# Nanobody substitutions at the interface with a HicB-like antitoxin domain

The target was a HicB-like antitoxin domain-containing protein from the Parcubacteria group: MKQLIHQRWFPIVVEKDEDGFFVAVNPSLAGCYSQGKTIEEALVNVQEATELCLESVDEKEASRDTQVSVHLIAA

The starting binder was a 117-residue nanobody (VHH): EVQLVESGGGLVQPGRSLTLSCAASGFLSDGFRVGWYRQAPGKQRELVAAIFDGSPHYADSVKGRFTISRDNAKNSIYLQMNSLRPEDTALYYCAAKDSGGDGRKYWGQGTQVTVSS

In silico complex, binder last:
């Protein structure tokens, strides 16, 4: 059965750690992250984590359509 | 704060088995990647096995011989080492990384495994 709500896009930040694992974070949802040994695996896993995190927020937040941009800064 | 204490190391003959245990004090959430590292004399510390969210990963040199497991009820991590070889001789460390938090890695003091005739 297809969902009635259009897919919502999320930015995902992926970083390779010192052990060669890729850690993928969804900054739009608190506590939403995962990891894998490849970027592709990490992205699949964070999609599952995103779906679980959306189950824990109310329906208004789950369907929110927001504009997203990503910027790198030096510090 | 997380503290890790390894045990179960010792002197064993080639081909034998050994189980390492790592007792954690403090909270290890599901967001921690826990694992075992080893360092032989004169070599860099290397990842042996890690487990995150029930999914294990192994170094090629130990795949098929070693098994990592995590017992959340006992707040413990285990490494079952079968078919031990002299090249498995090393100081074995338990480690936990909070990938969902500050990314801090916690280390144990290490337990020596020596595989010799």

All structures and binding effects described here were computed, not measured. Residues are numbered sequentially along each chain, without an antibody numbering scheme.

The target site combined an acidic stretch (Asp17, Glu18, Asp19) with a strand surface bearing Phe21, Val23, Tyr33, Ser34 and Gln35. Binder Arg33, Lys97 and Lys105 formed salt bridges with the acidic stretch, and framework Tyr37 hydrogen-bonded to target Asp19. Binder Leu47, Ala50 and His57 surrounded target Phe21, while binder Phe52 and Ser99 lay against the strands.

## The acidic stretch and the neighboring strands

In trial 1, G31S with K97E reduced predicted binding relative to the starting design, which remained the parent (the best design so far). Binder Lys97 had paired with target Asp17 and Glu18, whereas binder Gly31 only grazed target Tyr33. The variant could not be placed reliably. Repulsion between carboxylates was a plausible cause, although the charge reversal was not tested alone.

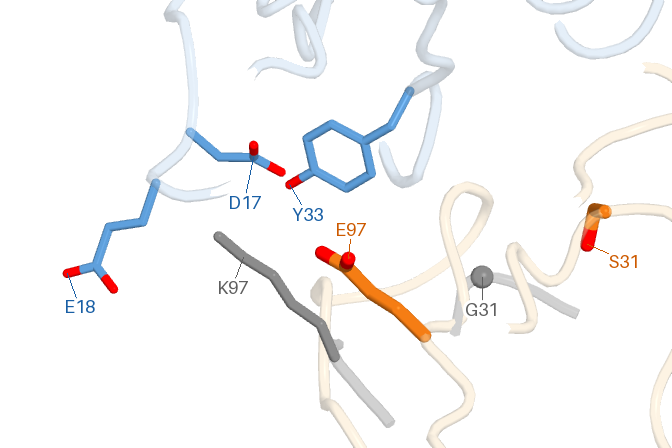
K97E and G31S near target Asp17, Glu18 and Tyr33, with old side chains in gray, new ones in orange and target residues in blue. These views use one predicted model apiece and draw its polar contacts as dashes; the discussion ignores those that don't recur across predictions.

In trial 2, D53R with S99T looked like an improvement in predicted binding, and both were carried forward. In CDR2, Asp53 had lacked a stable contact, but the longer Arg53 hydrogen-bonded to the backbone of target Tyr33. In CDR3, Ser99 had rested against target Val23, while Thr99 lightly touched Val23, Tyr33 and Gln35. Binder Arg33 lost its packing against Gln35. The new hydrogen bond may have contributed, but the two substitutions were not separated.

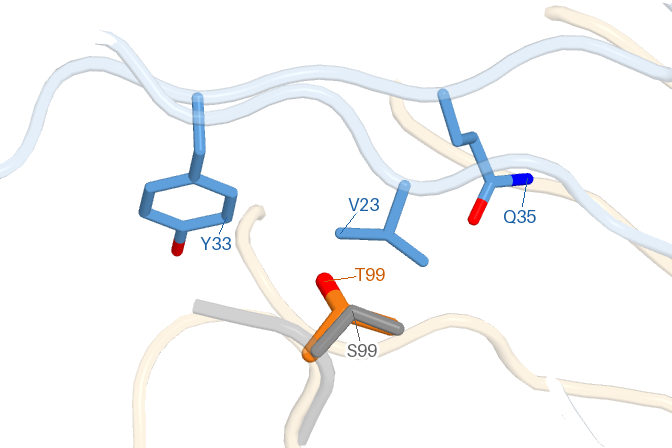
S99T beside target Val23, Tyr33 and Gln35.

In trial 3, T99V with G100D was predicted to bind far worse than the parent. Both original CDR3 residues had brushed target Tyr33, and no dependable model of the new complex emerged. Valine removed a hydroxyl, while aspartate added negative charge to a loop facing an acidic site. Either could have mattered.

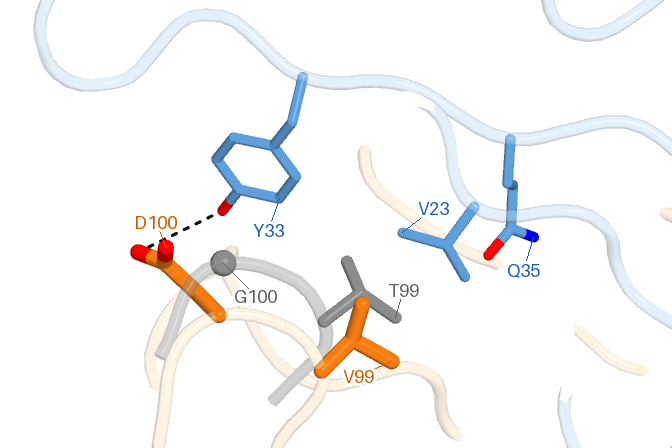
T99V and G100D near target Val23, Tyr33 and Gln35.

## The surface from Phe21 to Gln35

In trial 4, A50F with F52Q sharply reduced predicted binding. Binder Ala50 had sat against target Phe21, and binder Phe52 had covered target Tyr33, Ser34 and Gln35. The variant's placement was uncertain, so crowding at position 50 and loss of a flat aromatic surface at 52 remained inferences.

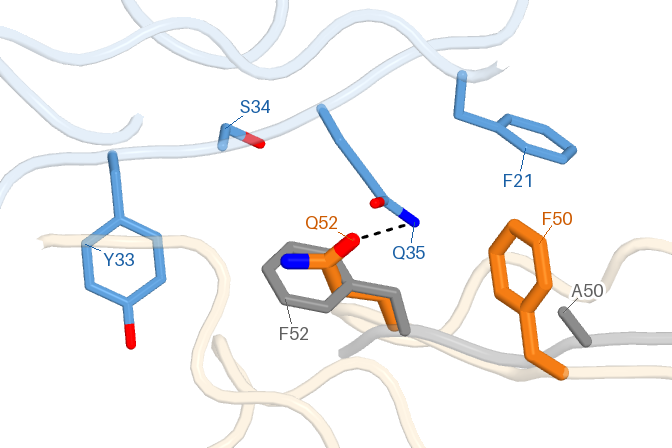
A50F and F52Q with target Phe21, Tyr33, Ser34 and Gln35.

In trial 5, F52W, K97R and G100Y together were a large step backward in predicted binding. All three added bulk, at the Phe52 strand contact, the Lys97 salt bridges and the light contact of Gly100 with target Tyr33. No reliable binding mode was found. Keeping aromatic character at 52 and charge at 97 was apparently insufficient in this combination.

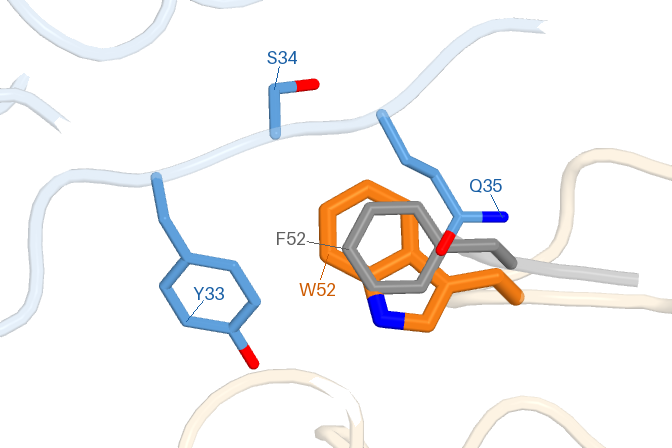
F52W beside target Tyr33, Ser34 and Gln35.

## Binder position 33 and its surroundings

In trial 6, the R33F, T99V and K105H variant looked like a far weaker binder than the parent in the predictions. In CDR1, Arg33 had bridged target Asp17 and Asp19, leaned on Phe21 and hydrogen-bonded to Gln35. Binder Lys105 had paired with target Glu18 and Asp19. The new contacts were unresolved, but phenylalanine and a mostly neutral histidine would be poor partners for these carboxylates.

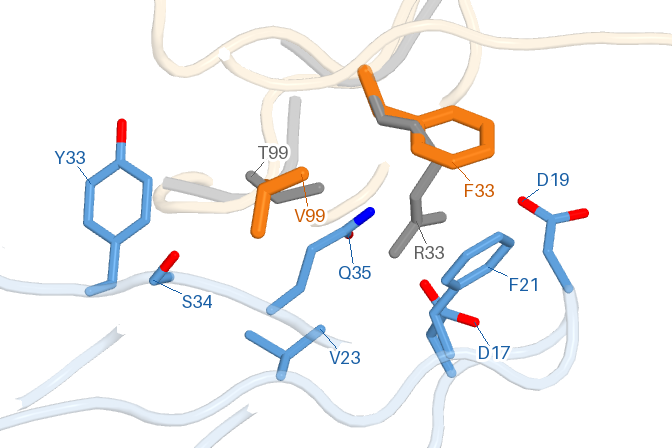
R33F and T99V with target residues including Asp17, Asp19, Phe21 and Val23.

In trial 7, R33Y with R53W greatly lowered predicted binding. Aromatic rings replaced the binder arginines that had engaged the target's aspartates and its Tyr33 backbone, and the variant had no well-defined orientation. Both rings can donate a hydrogen bond, but neither supplies the positive charge that probably suited this site.

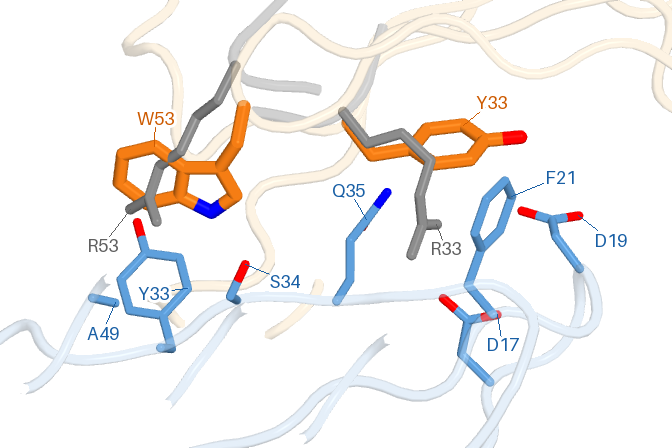
R33Y and R53W, laid onto the parent's pose, near target Asp17, Asp19, Phe21 and Tyr33.

In trial 8, R33Y with F52Y amounted to a major setback in predicted binding. Tyr52 added only a hydroxyl to the binder ring lying over the target strands, whereas tyrosine at binder position 33 could not replace the arginine's salt bridges. No trustworthy complex was obtained. Loss of Arg33 was common to trials 6 through 8, which implicated it without isolating it.

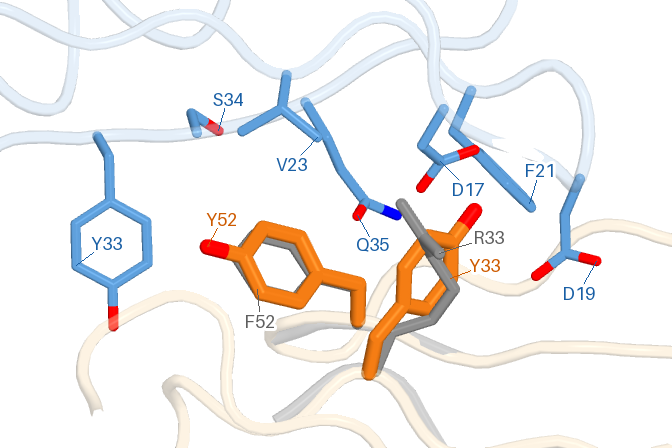
R33Y and F52Y, laid onto the parent's pose, near target Asp17, Asp19, Ser34 and Gln35.

## The Val23 and Tyr33 patch and adjoining loops

In trial 9, T99L with G100V was predicted to bind about as well as the parent, which was retained. Light contacts became fuller ones, with binder Leu99 against target Val23, Tyr33 and Gln35, and binder Val100 against Tyr33. Aliphatic side chains should suit this largely nonpolar patch, and the contacts did not explain the lack of gain.

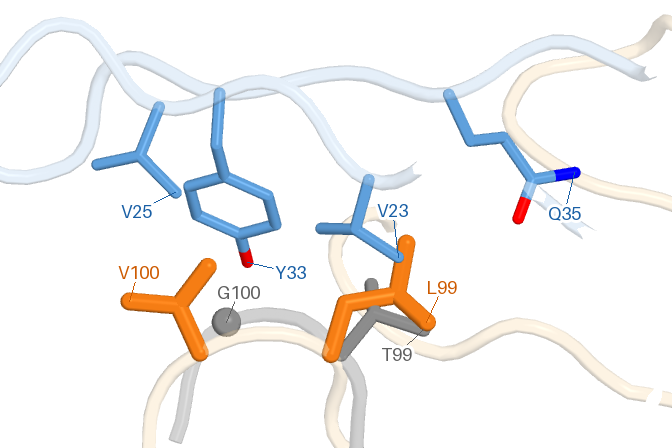
T99L and G100V with target Val23, Val25, Tyr33 and Gln35.

In trial 10, F32Q, T99I and K105R improved predicted binding and gave the new parent. Binder Ile99 packed against target Val23 and Tyr33, which threonine had only skimmed. Binder Arg105 kept the salt bridges to target Glu18 and Asp19 and added packing on Glu18. Neither residue at binder position 32 made a persistent contact. A better nonpolar fit may have helped, but no single substitution could be credited.

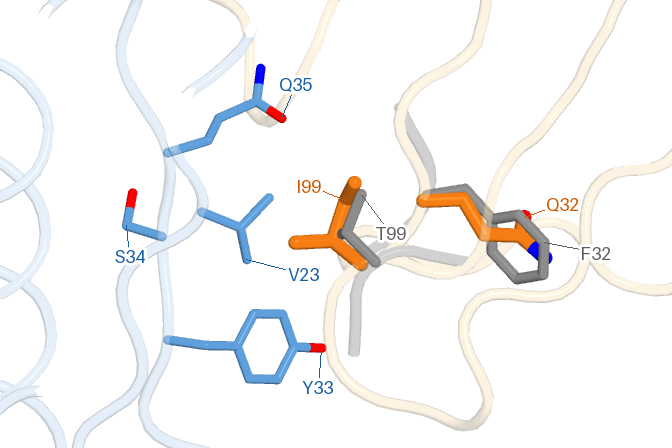
T99I and F32Q with target Val23, Tyr33, Ser34 and Gln35.

In trial 11, F52W, R53S and I99L looked like a step backward in modelled binding. Binder Trp52 kept target Gln35 but traded Tyr33 and Ser34 for Phe21. The short Ser53 lost the hydrogen bond to the target backbone, while Leu99 retained the partners of Ile99. New backbone hydrogen bonds from binder Gly31 and Gln32 to target Gln35 and Tyr33, respectively, apparently did not compensate.

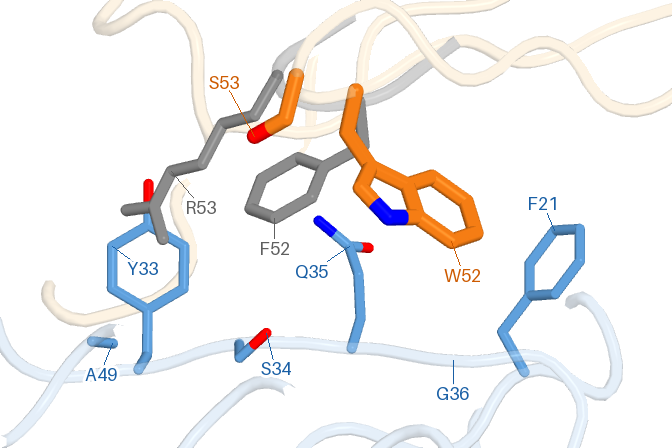
F52W and R53S near target Phe21, Tyr33, Ser34 and Gln35.

In trial 12, the R33S, I99W and R105K variant was predicted to be a far poorer binder than the parent. It could not be positioned with confidence. Serine could not reproduce the salt bridges of binder Arg33, and tryptophan may have been too large where Ile99 had met target Val23 and Tyr33. Lysine preserved the charge at binder position 105.

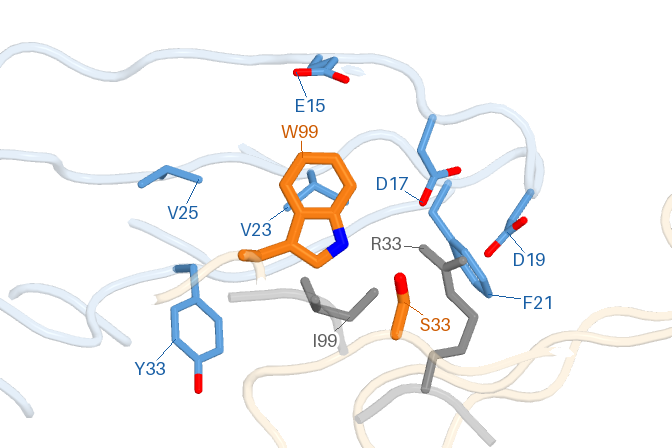
I99W and R33S near target Asp17, Asp19, Val23 and Tyr33.

In trial 13, G31N, I99L and G103R weakened predicted binding. Binder Asn31 turned a glancing contact with target Tyr33 into packing and a hydrogen bond. Binder Arg103, unlike the glycine, paired with target Glu15 and touched Val23, while Leu99 exchanged Val23 for Gln35. These added contacts did not account for the decline, although replacing two glycines may have restricted the loops.

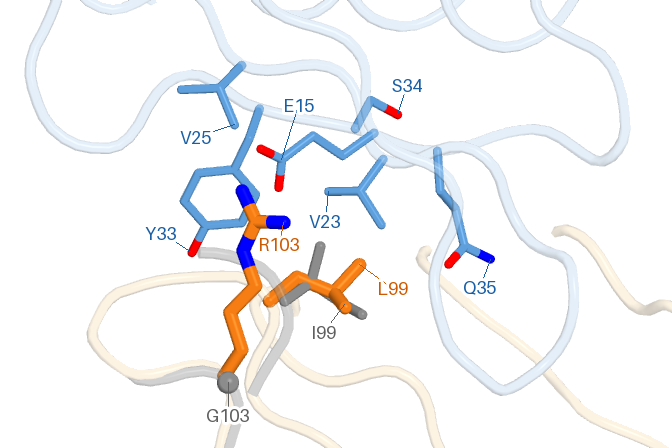
I99L and G103R near target Glu15, Val23, Tyr33 and Gln35.

## The edges of the interface

In trial 14, G54D, K97R and D98S amounted to a large loss of predicted binding. Of the original binder residues, only Lys97 had steadily engaged the target, at Asp17 and Glu18. The variant's binding geometry was unresolved. Arginine may have fitted poorly there, as it may have in trial 5, or the other substitutions may have reshaped CDR2 and CDR3.

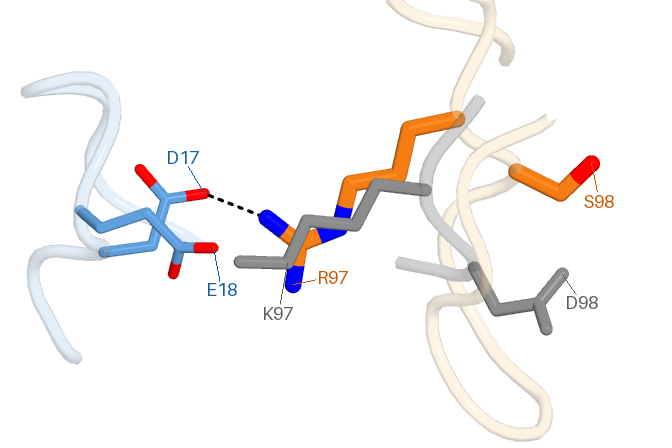
K97R and D98S with target Asp17 and Glu18.

In trial 15, R53Y with G100L was expected to bind less well than the parent. Binder Tyr53 replaced the backbone hydrogen bond with packing against target Gly31 and Tyr33, and Leu100 also met Tyr33. The nanobody shifted, bringing its Phe52 onto target Val23 and its Ser55 to target Ser34 and Gln35. Binder Tyr37 lost target Asp19, and Lys97 lost Asp17, suggesting that the added strand contacts came at the expense of the acidic stretch.

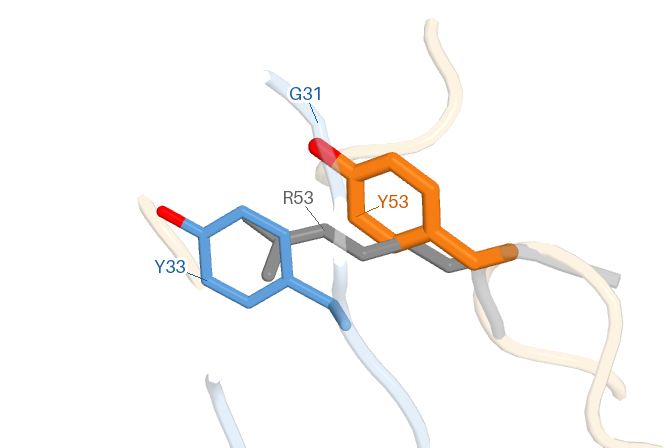
R53Y near target Gly31 and Tyr33, with the parent laid onto the new pose.

In trial 16, G31M with I99Y strongly reduced predicted binding. Both original binder residues had adjoined target Tyr33, with Ile99 also covering Val23. Two larger side chains may have crowded this patch, although no reliable complex was available to show it.

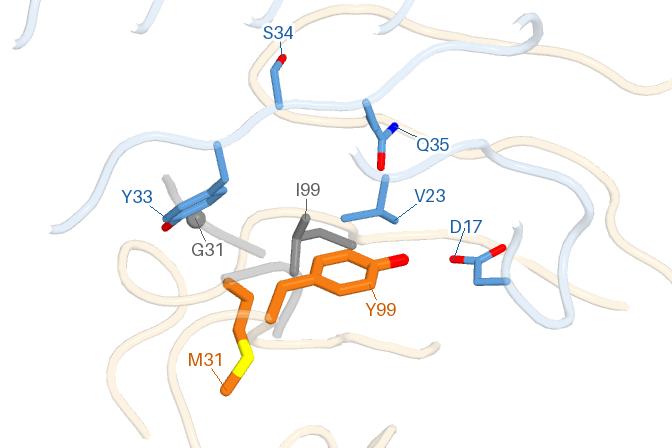
I99Y and G31M, laid onto the parent's pose, near target Val23, Tyr33 and Gln35.

In trial 17, H57N with R105K looked like an improvement in computed binding, and both were kept. Binder Asn57 lay against target Phe21 and Lys37, as histidine had. Binder Lys105 retained the salt bridges to target Glu18 and Asp19 but lost arginine's packing on Glu18. The contacts offered no clear reason for the gain.

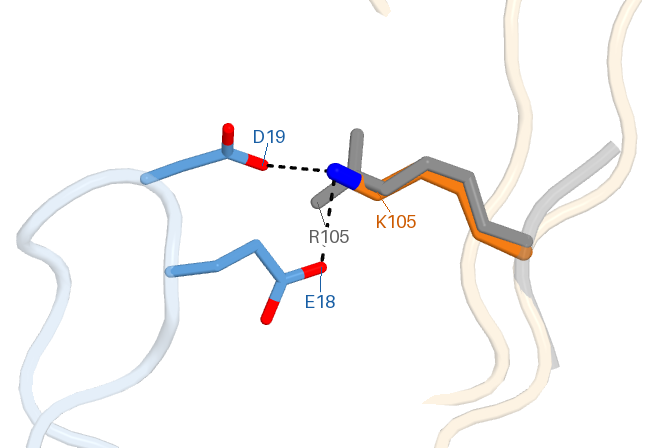
R105K beside target Glu18 and Asp19.

## The whole interface

The best design overall was the trial 17 variant: EVQLVESGGGLVQPGRSLTLSCAASGFLSDGQRVGWYRQAPGKQRELVAAIFRGSPNYADSVKGRFTISRDNAKNSIYLQMNSLRPEDTALYYCAAKDIGGDGRKYWGQGTQVTVSS

It carried F32Q, D53R, H57N and S99I, with position 105 restored to lysine. It was predicted to bind far better than the starting design, and its interface was modelled with moderate confidence.

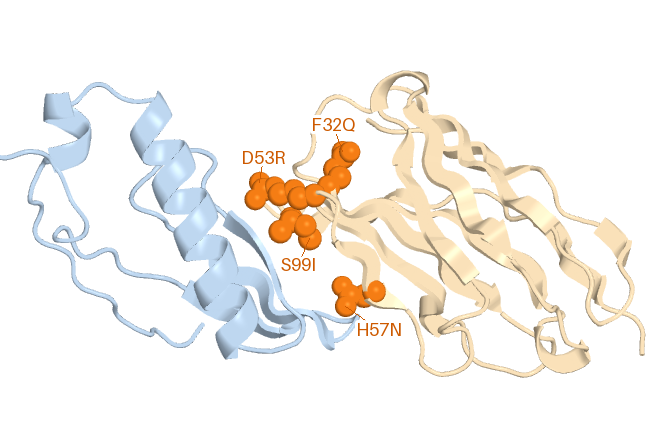
The final complex, with the target in pale blue, the binder in pale orange and side chains that differ from the start as orange spheres.

The predictions favored positive charge opposite target Asp17, Glu18 and Asp19, supplied by binder Arg33, Lys97 and either lysine or arginine at 105, with Tyr37 adding a hydrogen bond. Around target Phe21, the preferred binder had Leu47 and the compact Ala50 and Asn57. Along the strands, it had Phe52 for flat packing, Arg53 to reach the target backbone, and a medium-sized aliphatic residue, Ile99, against target Val23 and Tyr33.

The predictions disfavored combinations that replaced binder Arg33, Phe52, Arg53 or Lys97, put an aromatic ring at 50, 99 or 100, or introduced acidic residues. Because substitutions were always tested together, these positional preferences remained inferences. Extra contacts did not ensure better predicted binding, and the favored designs covered the strand surface while keeping their salt bridges to the acidic stretch.